# Refining an antibody Fv against a Sphingobacterium transposase

The target was a PD-(D/E)XK nuclease family transposase from Sphingobacterium.

Target sequence: MKLHCVGSGGEVFLVELKLQNQDFFFDRAVSYTSRTISRLAKKGKEGNDYELPPIYFVAVLGFRLDISNREKHYYNGKIIDELDQEVLYPKLSYRLLLLPNFNKSKTELPTIMDQWMYLMKHLDEIEELPNYLDKRIFSRMFHPRVCF

Starting Fv, numbered sequentially along each chain: VH: EVKLHQSGAELVNPGASVKISCKAPGYDILYITIEWVKQRPGHGLEWIGEILPYRGKTNYNEKFKDKATFTADTSSNTAYMQLSSLTSDDSAVYYCAKINYNYWGQGTTVTVSS VL: DIELTQSPSSMYASLGERVTITCKASQDISYNINWFQQKPGKSPKTLIYHAKNLQDGVPSRFSGSGSGQDYSLIISSLEFEDMGIYYCLQDVSLPLTFGGGTKLELK

Co-folded model of the target and the binder:
């Protein structure tokens, strides 16, 4: 399932739910975001302005990636300078939510992110959408037809 | 279908070492995790460990930490497992795998002679 | 280490029969379980990953169920080619550990 959402500050969210394993996931993600960025960078009526909004690629994955930490369930990937670890370009980030690595119980959910990840990992046990989720971004995730 | 290709069967003397190779056509081994598994008759399957070459990371099952050493050679696109100080308990079939993607090598039989 | 106890260790079943193989973990593994089939002289083959996800190319008669510590592999209608040994594997924590296996034989 793929969603293209715009935040209240003009941010672009590219949200992807992938429960089935996928070869070359990172390559596909980079390809997808690159095409979206190219489309957003088109000239406006008033000139040649290549200014981009902030762009967030958010993937919820039901499978393991080729990364070593089995306890880390959330990654925020950005363009950084390797030498000093400073953010080089702040308007593009890749956020990964790794369900196989999210193993908290329902009594250990102090944050909204924890509650959301627990919900996503246990979708087949859910009878209604909890009201603490941002329905504008994730409402389609609870409609099975959109996930195919 | 992409498969992992392993080196052939080995007949070795006790106390020797053996190095098993694993090639991953269709992947650059630098960017994938390769897992190693041991199978002896009557002992089922045992996870030896894994190598993540790009990250420079290896994870060993403590049981095999002093037995197995994982390396990868990106120039030949090949992962290796070396088994040292071989005993009869090391006679087994050894697999390389990318388990969650159903990529298993054909297996390498190691026989430690007496 | 997380221990996986598979049951039964072996069984006989008839063609067309529903077969259930169970795997009990020593602690909650939160769906982090995989199921494999191994035929004599062959490499293992992944059937199910993350408790319930059917691997591409695996027949739909295979399914997975369970949560917490208790998981099952189900063959809805046994076929001749389903004979072999079945293993579960937990991948929630290192070291990865396999169940003891279940040998499935034709009755």
């Amino acid at each position: 399932m793929k969603l293209h959402c715009v935040g209240s500050g003009g941010e672009v969210f590219l949200v992807e739910l992938k429960l089935q394993n996928q070869d070359f996931f990172f390559d596909r993600a980079v390809s997808y975001t690159s095409r979206t960025i190219s489309r957003l960078a088109k000239k406006g009526k008033e000139g040649n302005d290549y200014e981009l909004p902030p762009i967030y690629f958010v993937a919820v994955l039901g499978f393991r990636l080729d990364i070593s930490n089995r306890e880390k369930h959330y990654y925020n990937g950005k363009i950084i300078d390797e030498l000093d670890q400073e953010v080089l370009y702040p308007k593009l980030s890749y956020r990964l939510l790794l369900l196989p690595n999210f193993n908290k119980s329902k009594t250990e959910l102090p944050t909204i992110m924890d509650q959301w990840m627990y919900l996503m990992k246990h979708l087949d046990e859910i009878e209604e959408l909890p009201n603490y989720l941002d329905k504008r971004i994730f409402s389609r995730m609870f409609h099975p037809r959109v996930c195919f | 279908e992409v498969k992992l290709h392993q080196s052939g069967a080995e007949l070795v003397n006790p106390g020797a070492s053996v190095k098993i190779s694993c090639k991953a056509p269709g992947y650059d081994i630098l960017y994938i995790t390769i897992e190693w598994v041991k199978q002896r008759p009557g002992h089922g399957l045992e996870w030896i460990g894994e190598i993540l070459p790009y990250r420079g990371k290896t994870n060993y099952n403590e049981k095999f930490k002093d037995k197995a050493t994982f390396t990868a050679d990106t120039s030949s696109n090949t992962a290796y497992m070396q088994l040292s100080s071989l005993t009869s308990d090391d006679s087994a079939v050894y697999y390389c795998a990318k388990i969650n993607y159903n990529y298993w090598g054909q297996g390498t039989t190691v026989t430690v002679s007496s | 280490d997380i221990e996986l106890t598979q049951s039964p260790s072996s069984m006989y079943a008839s063609l067309g029969e529903r077969v259930t193989i169970t795997c009990k973990a020593s602690q909650d593994i939160s769906y982090n379980i995989n199921w494999f089939q191994q035929k004599p002289g062959k490499s293992p083959k992944t059937l199910i990953y993350h408790a319930k996800n059917l691997q591409d190319g695996v027949p739909s008669r295979f399914s997975g169920s369970g949560s917490g510590q208790d998981y099952s592999l189900i063959i809805s209608s046994l076929e001749f080619e389903d004979m072999g040994i079945y293993y579960c594997l937990q991948d929630v924590s290192l070291p990865l550990t396999f169940g003891g296996g279940t040998k499935l034989e034709l009755k």

All structures and binding changes described here were predicted by computation, and none was checked by measurement.

## 1. Heavy N100R/Y101K and light L54Q

Heavy N100R/Y101K with light L54Q was predicted to be strongly deleterious. In CDR-H3, heavy N100 had hydrogen-bonded through its backbone to target N21, and heavy Y101 had rested against target N21 and D23. Light L54 had only grazed target Q20. The variant could not be placed reliably, so the cause was unclear, though two long, charged side chains may have fitted poorly beside this loop.

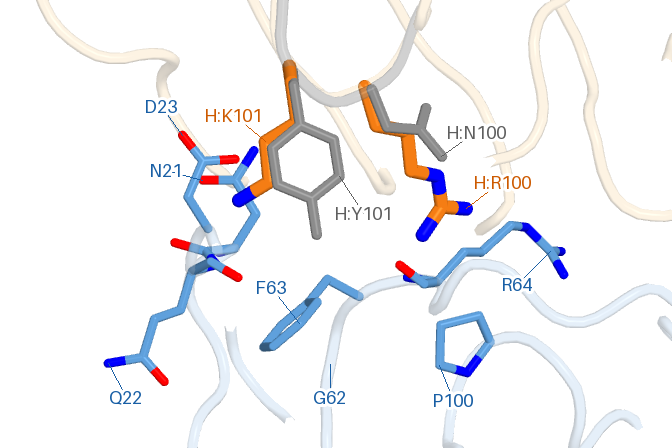
Heavy N100R/Y101K laid onto the earlier pose near target N21, D23 and R64, with old side chains gray, new ones orange and target residues blue. These views use one predicted model apiece and draw its polar contacts as dashes; only those that persist from model to model count as bonds in the text.

## 2. Heavy E50M/Y103F

Computed binding fell sharply with heavy E50M/Y103F. Heavy E50 had formed a salt bridge with target R70, and heavy Y103 a hydrogen bond with target D23. No dependable pose emerged. Methionine lacks the charge and phenylalanine the hydroxyl, so either loss could have contributed.

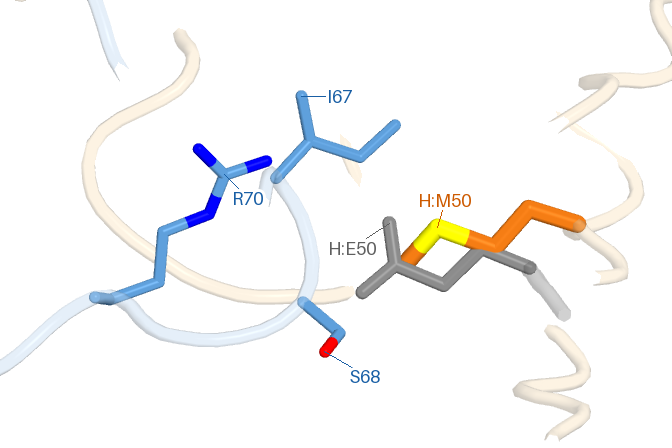
Heavy E50M near target I67, S68 and R70.

## 3. Heavy L52S/R55N

Heavy L52S/R55N was a much poorer predicted binder. In CDR-H2, heavy L52 had touched target S68, while heavy R55 had lain along target I67 and hydrogen-bonded to the backbone of target D66. The variant's placement was uncertain, but the shorter side chains plausibly covered less of this loop.

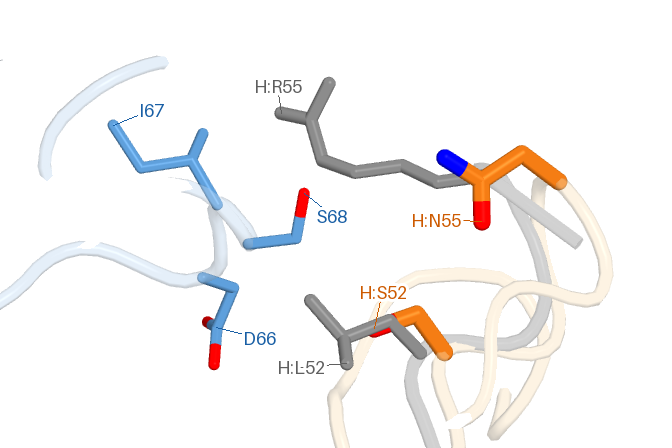
Heavy L52S/R55N laid onto the earlier pose beside target D66, I67 and S68.

## 4. Heavy Y27I/T33K

Heavy Y27I/T33K was predicted to destabilize the complex severely. In CDR-H1, heavy Y27 had hydrogen-bonded to target D23 and leaned on target F24, and heavy T33 had held target D66 through both backbone and side chain. No convincing complex formed in the model. Isoleucine lacks tyrosine's ring and hydroxyl, and lysine, despite complementing aspartate in charge, may have been too long for threonine's place.

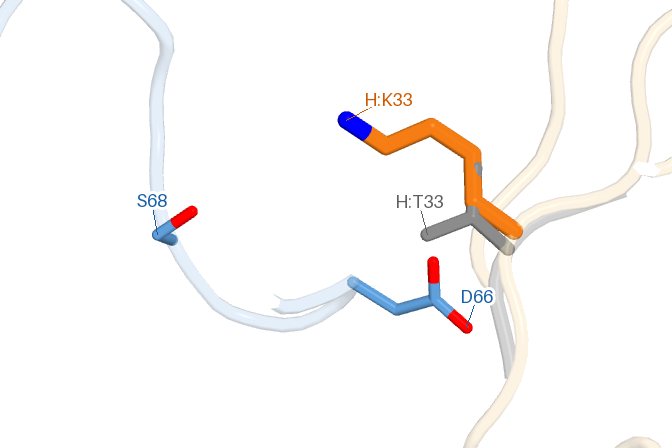
Heavy T33K beside target D66 and S68.

## 5. Heavy Y31F/K57R and light V92D

Heavy Y31F/K57R with light V92D was predicted to be neutral. Heavy R57 hydrogen-bonded to the backbone of target D66 and S68, where lysine had simply touched the latter. Light D92 gained a hydrogen bond to target N103, and heavy F31 stayed peripheral. However, light N32 and D91 each lost a contact with target R64, perhaps offsetting the gains.

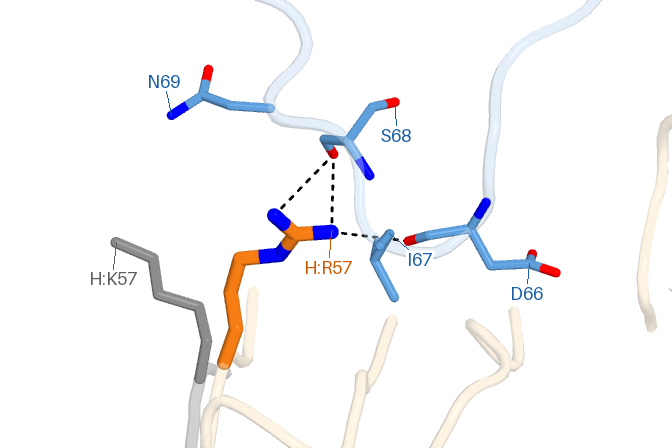
Heavy K57R beside target D66 to N69.

## 6. Light Y49D/L96M

Light Y49D/L96M was less likely to bind, by the model. Light Y49, a framework residue, had contacted target N21 and hydrogen-bonded to its backbone, whereas light L96 had merely brushed target R70. The new pose was unreliable. Confining a negative charge against the uncharged loop around target N21 may have been costly.

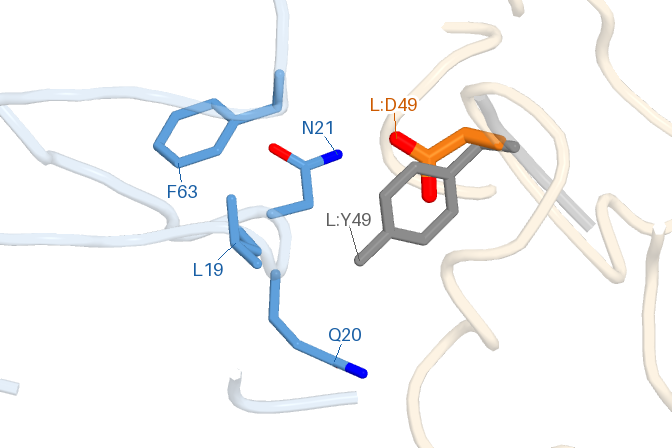
Light Y49D near target L19, Q20, N21 and F63.

## 7. Heavy Y101Q and light Q55S/D91W

With heavy Y101Q and light Q55S/D91W, computed binding dropped steeply. Heavy Y101 and light Q55 had both contacted target N21. Light D91, in CDR-L3, had made a salt bridge with target R64 and backbone hydrogen bonds to target R64 and R70. The model could not settle on a pose. Replacing an acid beside two arginines with bulky tryptophan was one likely cause.

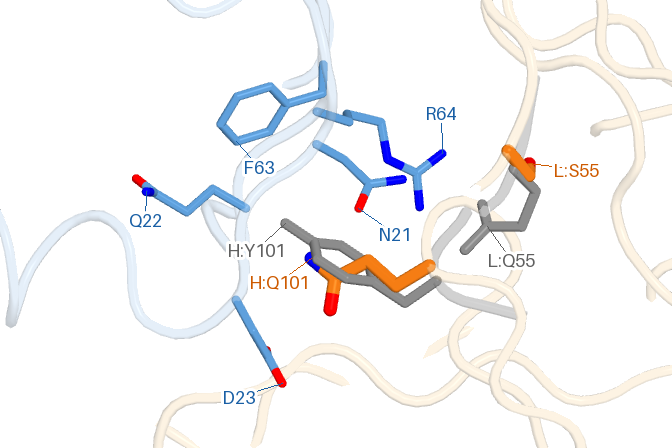
Heavy Y101Q and light Q55S near target N21, D23 and R64.

## 8. Heavy K57R and light Y49N

Heavy K57R with light Y49N was predicted to be beneficial and became the best design so far. Heavy R57 again bonded to the backbone of target D66 and S68, a role suited to arginine's several hydrogen-bond donors. Light N49 stayed against target N21 and hydrogen-bonded to its side chain instead of its backbone. The gain came although heavy E50 lost its salt bridge to target R70 and light Q55 its bond to target N21. Heavy K57R had also appeared in neutral variant 5, but with other partners, so credit could not be divided.

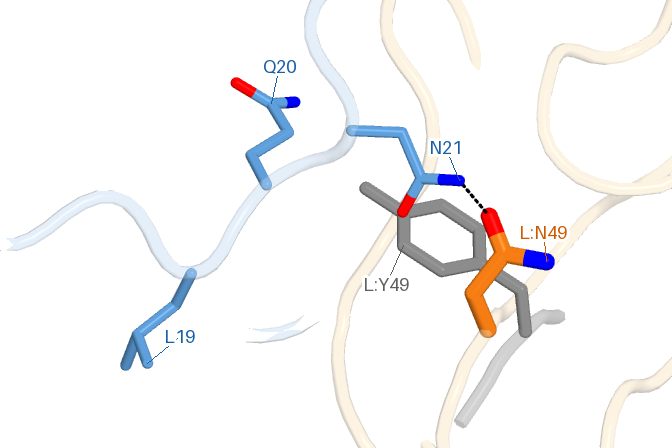
Light Y49N beside target L19, Q20 and N21.

## 9. Heavy Y101F and light Y31L/H50L

Heavy Y101F with light Y31L/H50L was a better predicted binder, and all three changes were carried forward. Heavy F101 gave up tyrosine's hydrogen bond to the backbone of target R64 but added contact with target F63. Light L31 remained against helical target K121 and H122, without the former bond to target E125. Light L50 covered target G62 as well as P100.

Nearby, light N49 gained bonds to the backbone of target L19 and G62, while light N32 lost those to target R64 and P100. The nonpolar replacements may together have allowed a closer fit.

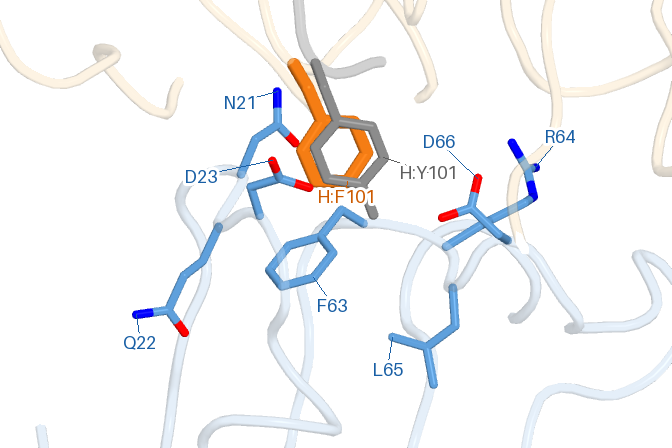
Heavy Y101F among target N21 to D23 and F63 to D66.

## 10. Heavy T33Y and light S30P/N32F

Heavy T33Y with light S30P/N32F was far less likely to bind, by the model. The original residues had all made hydrogen bonds: heavy T33 to target D66, light S30 to target K121, and light N32 to target N103. No trustworthy pose was found. Proline has neither a backbone NH nor a hydroxyl, and the two aromatic rings may have crowded sites suited to small polar residues.

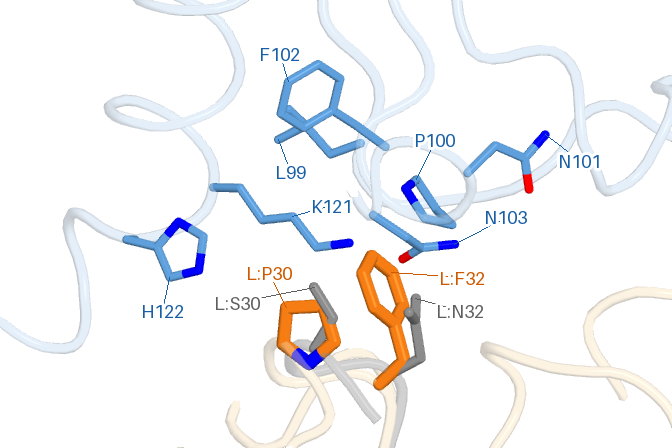
Light S30P/N32F near target P100, N103 and K121.

## 11. Heavy F101L and light L96G

Computed binding held steady with heavy F101L and light L96G, and neither was kept. Heavy L101 preserved contact with target N21, Q22 and D23 but no longer reached target F63. Light G96 lost a marginal contact with target R70, and light D91 its salt bridge to that arginine. An aromatic ring at heavy 101 thus appeared dispensable.

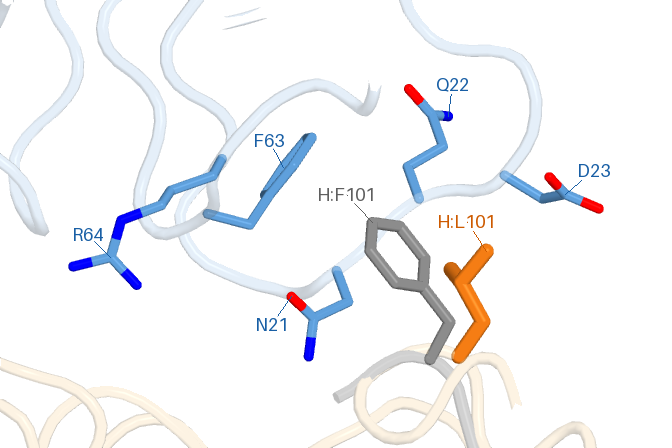
Heavy F101L near target N21, Q22, D23 and F63.

## 12. Light N49Y/N53R

Light N49Y/N53R left predicted stability about the same and was not adopted. Light Y49 traded asparagine's bonds to target L19, N21 and G62 for contact with target L19 and Q20, including a hydrogen bond to the latter. Light R53 still touched target L19 and also bonded to the backbone of target L123. One set of contacts apparently substituted for another.

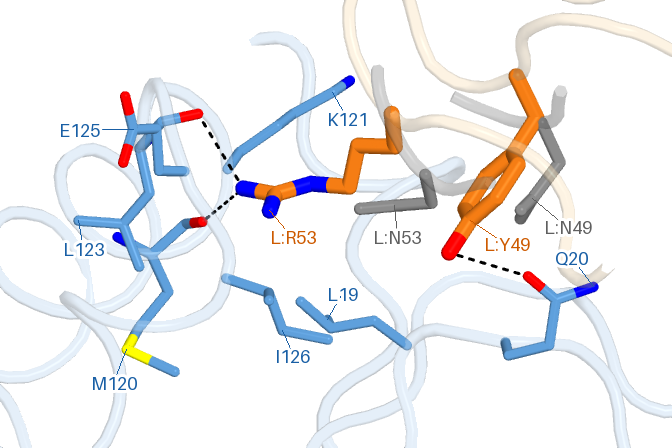
Light N49Y/N53R near target L19, Q20 and L123.

## 13. Light K52G/N53K/V92I

The predicted effect of light K52G/N53K/V92I was neutral, so the best design so far stood. Glycine removed light K52's salt bridge with target D124, and light K53 kept the contact with target L19. Light I92 settled against target N103 and bonded through its backbone to target R70, while light N49 lost its bonds to target L19 and G62. The salt bridge was either minor or compensated.

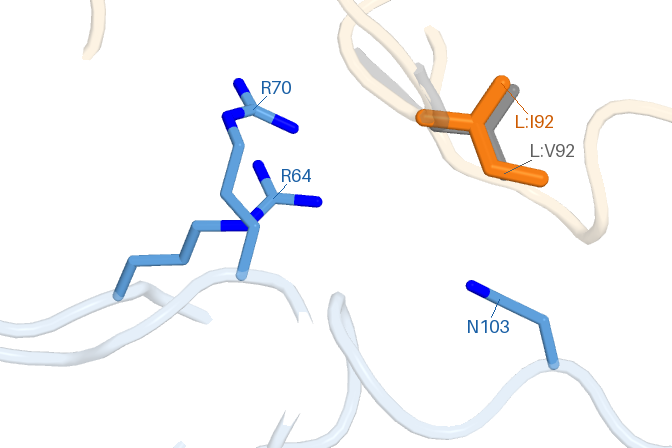
Light V92I near target R64, R70 and N103.

## 14. Heavy F101Y and light S93K

Heavy F101Y with light S93K made little difference to computed binding and was set aside. The restored tyrosine contacted target N21, Q22 and D23 but not F63, and light K93, like serine, only skimmed target R70. This near-reversion suggested that heavy Y101F had not been the main source of the gain in variant 9.

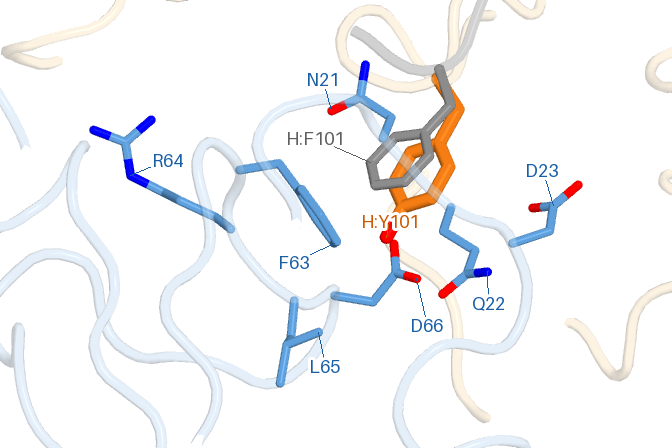
Heavy F101Y near target N21, D23, F63 and R64.

## 15. Heavy L52F/I99L

Heavy L52F/I99L was predicted to stabilize the complex and became the best design so far. Heavy F52 extended leucine's contact with target I67 to D66. In CDR-H3, heavy I99 had made no consistent contact, but L99 nestled against target R64, L65 and D66. Salt bridges also appeared from heavy K3 to target D23 and from heavy E35 to target R70, although heavy F101 lost touch with target N21. A broader ring and a differently branched side chain may jointly have fitted the loop better.

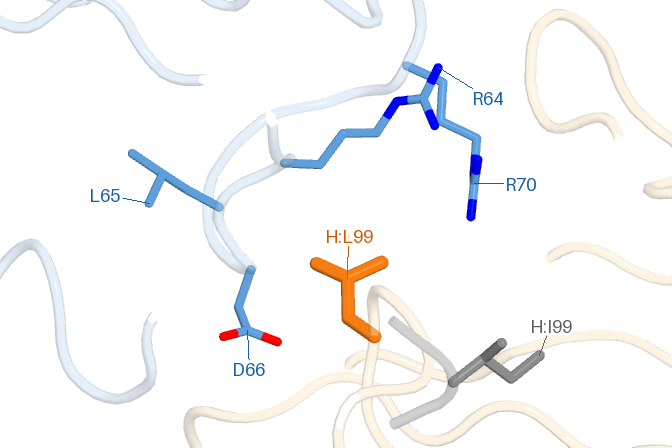
Heavy I99L near target R64, L65, D66 and R70, with the old binder laid onto the new pose.

## 16. Heavy Y27H and light D91I

Heavy Y27H with light D91I was predicted to be highly deleterious. Heavy H27 still touched target F24 but lost target D23. Light I91 had no lasting contact, forfeiting the salt bridge and backbone hydrogen bond to target R64. The salt bridges from heavy K3 to target D23 and heavy K98 to target D66 also disappeared, suggesting that the disruption spread across both target loops.

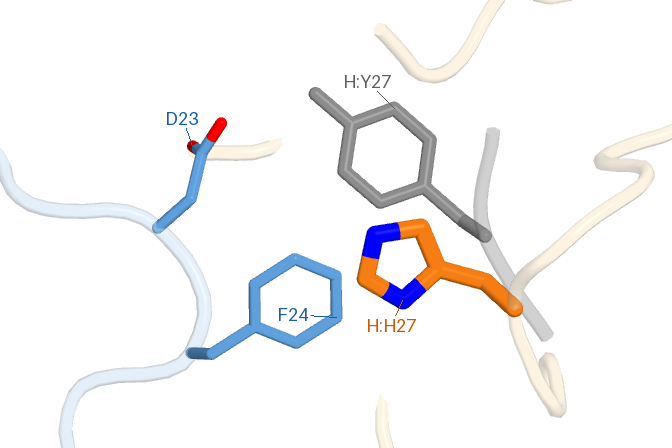
Heavy Y27H beside target D23 and F24.

## 17. Light L54I/D91E

Light L54I/D91E was neither a better nor a poorer predicted binder and was not retained. Light I54 kept the backbone hydrogen bond to target Q20, although light N49 lost hold of target N21. Light E91 kept its backbone bond to target R64 and moved its salt bridge to target R70. Set against the tryptophan and isoleucine variants, this suggested that light 91 needed negative charge more than an exact length.

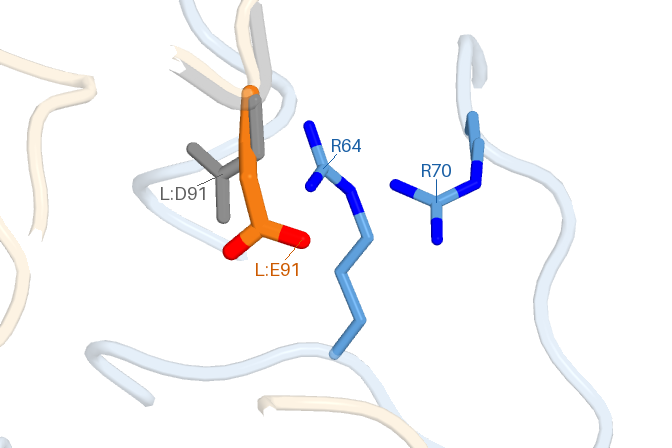
Light D91E beside target R64 and R70.

## The final design

Variant 15 was the best overall, a far better predicted binder than the start, with a confidently modelled interface. It carried heavy L52F/K57R/I99L/Y101F and light Y31L/Y49N/H50L.

Final sequence: VH: EVKLHQSGAELVNPGASVKISCKAPGYDILYITIEWVKQRPGHGLEWIGEIFPYRGRTNYNEKFKDKATFTADTSSNTAYMQLSSLTSDDSAVYYCAKLNFNYWGQGTTVTVSS VL: DIELTQSPSSMYASLGERVTITCKASQDISLNINWFQQKPGKSPKTLINLAKNLQDGVPSRFSGSGSGQDYSLIISSLEFEDMGIYYCLQDVSLPLTFGGGTKLELK

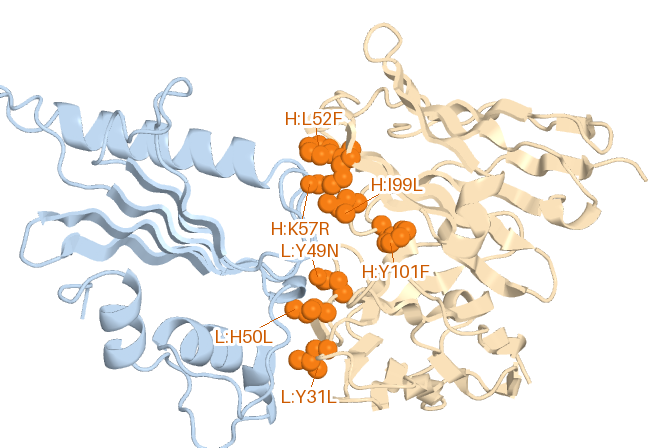
The whole final complex, with the target pale blue, the binder pale orange and side chains that differ from the start as orange spheres.

## What the predictions favor

Every variant combined changes, so preferences at single positions remain inferences.

On the target loop from R64 to R70, the predictions favor complementary charges with close nonpolar contact. That means an acid at light 91 for target R64 or R70, heavy E35 and E50 for target R70, and heavy K98 and a small polar T33 for target D66. Heavy F52 and L99 supply the nonpolar surface, and heavy R57 bonds to the loop's backbone.

On the target loop from L19 to F24, they favor heavy Y27 and the lysines at heavy 3 and 98 around target D23, with neutral hydrogen-bonding residues such as light N49 and Q55 at target N21. Tyrosine also serves at light 49, and heavy 101 accepts phenylalanine, tyrosine or leucine.

Around target P100, N103, K121 and H122, they favor leucines at light 31 and 50 alongside small polar light S30 and N32.

The changes to avoid, each seen only in poorer predicted binders, include nonpolar residues at light 91, bulky ones at heavy 33, replacement of heavy Y27, shorter residues at heavy 52 and 55, lysine or glutamine at heavy 101, and aspartate at light 49.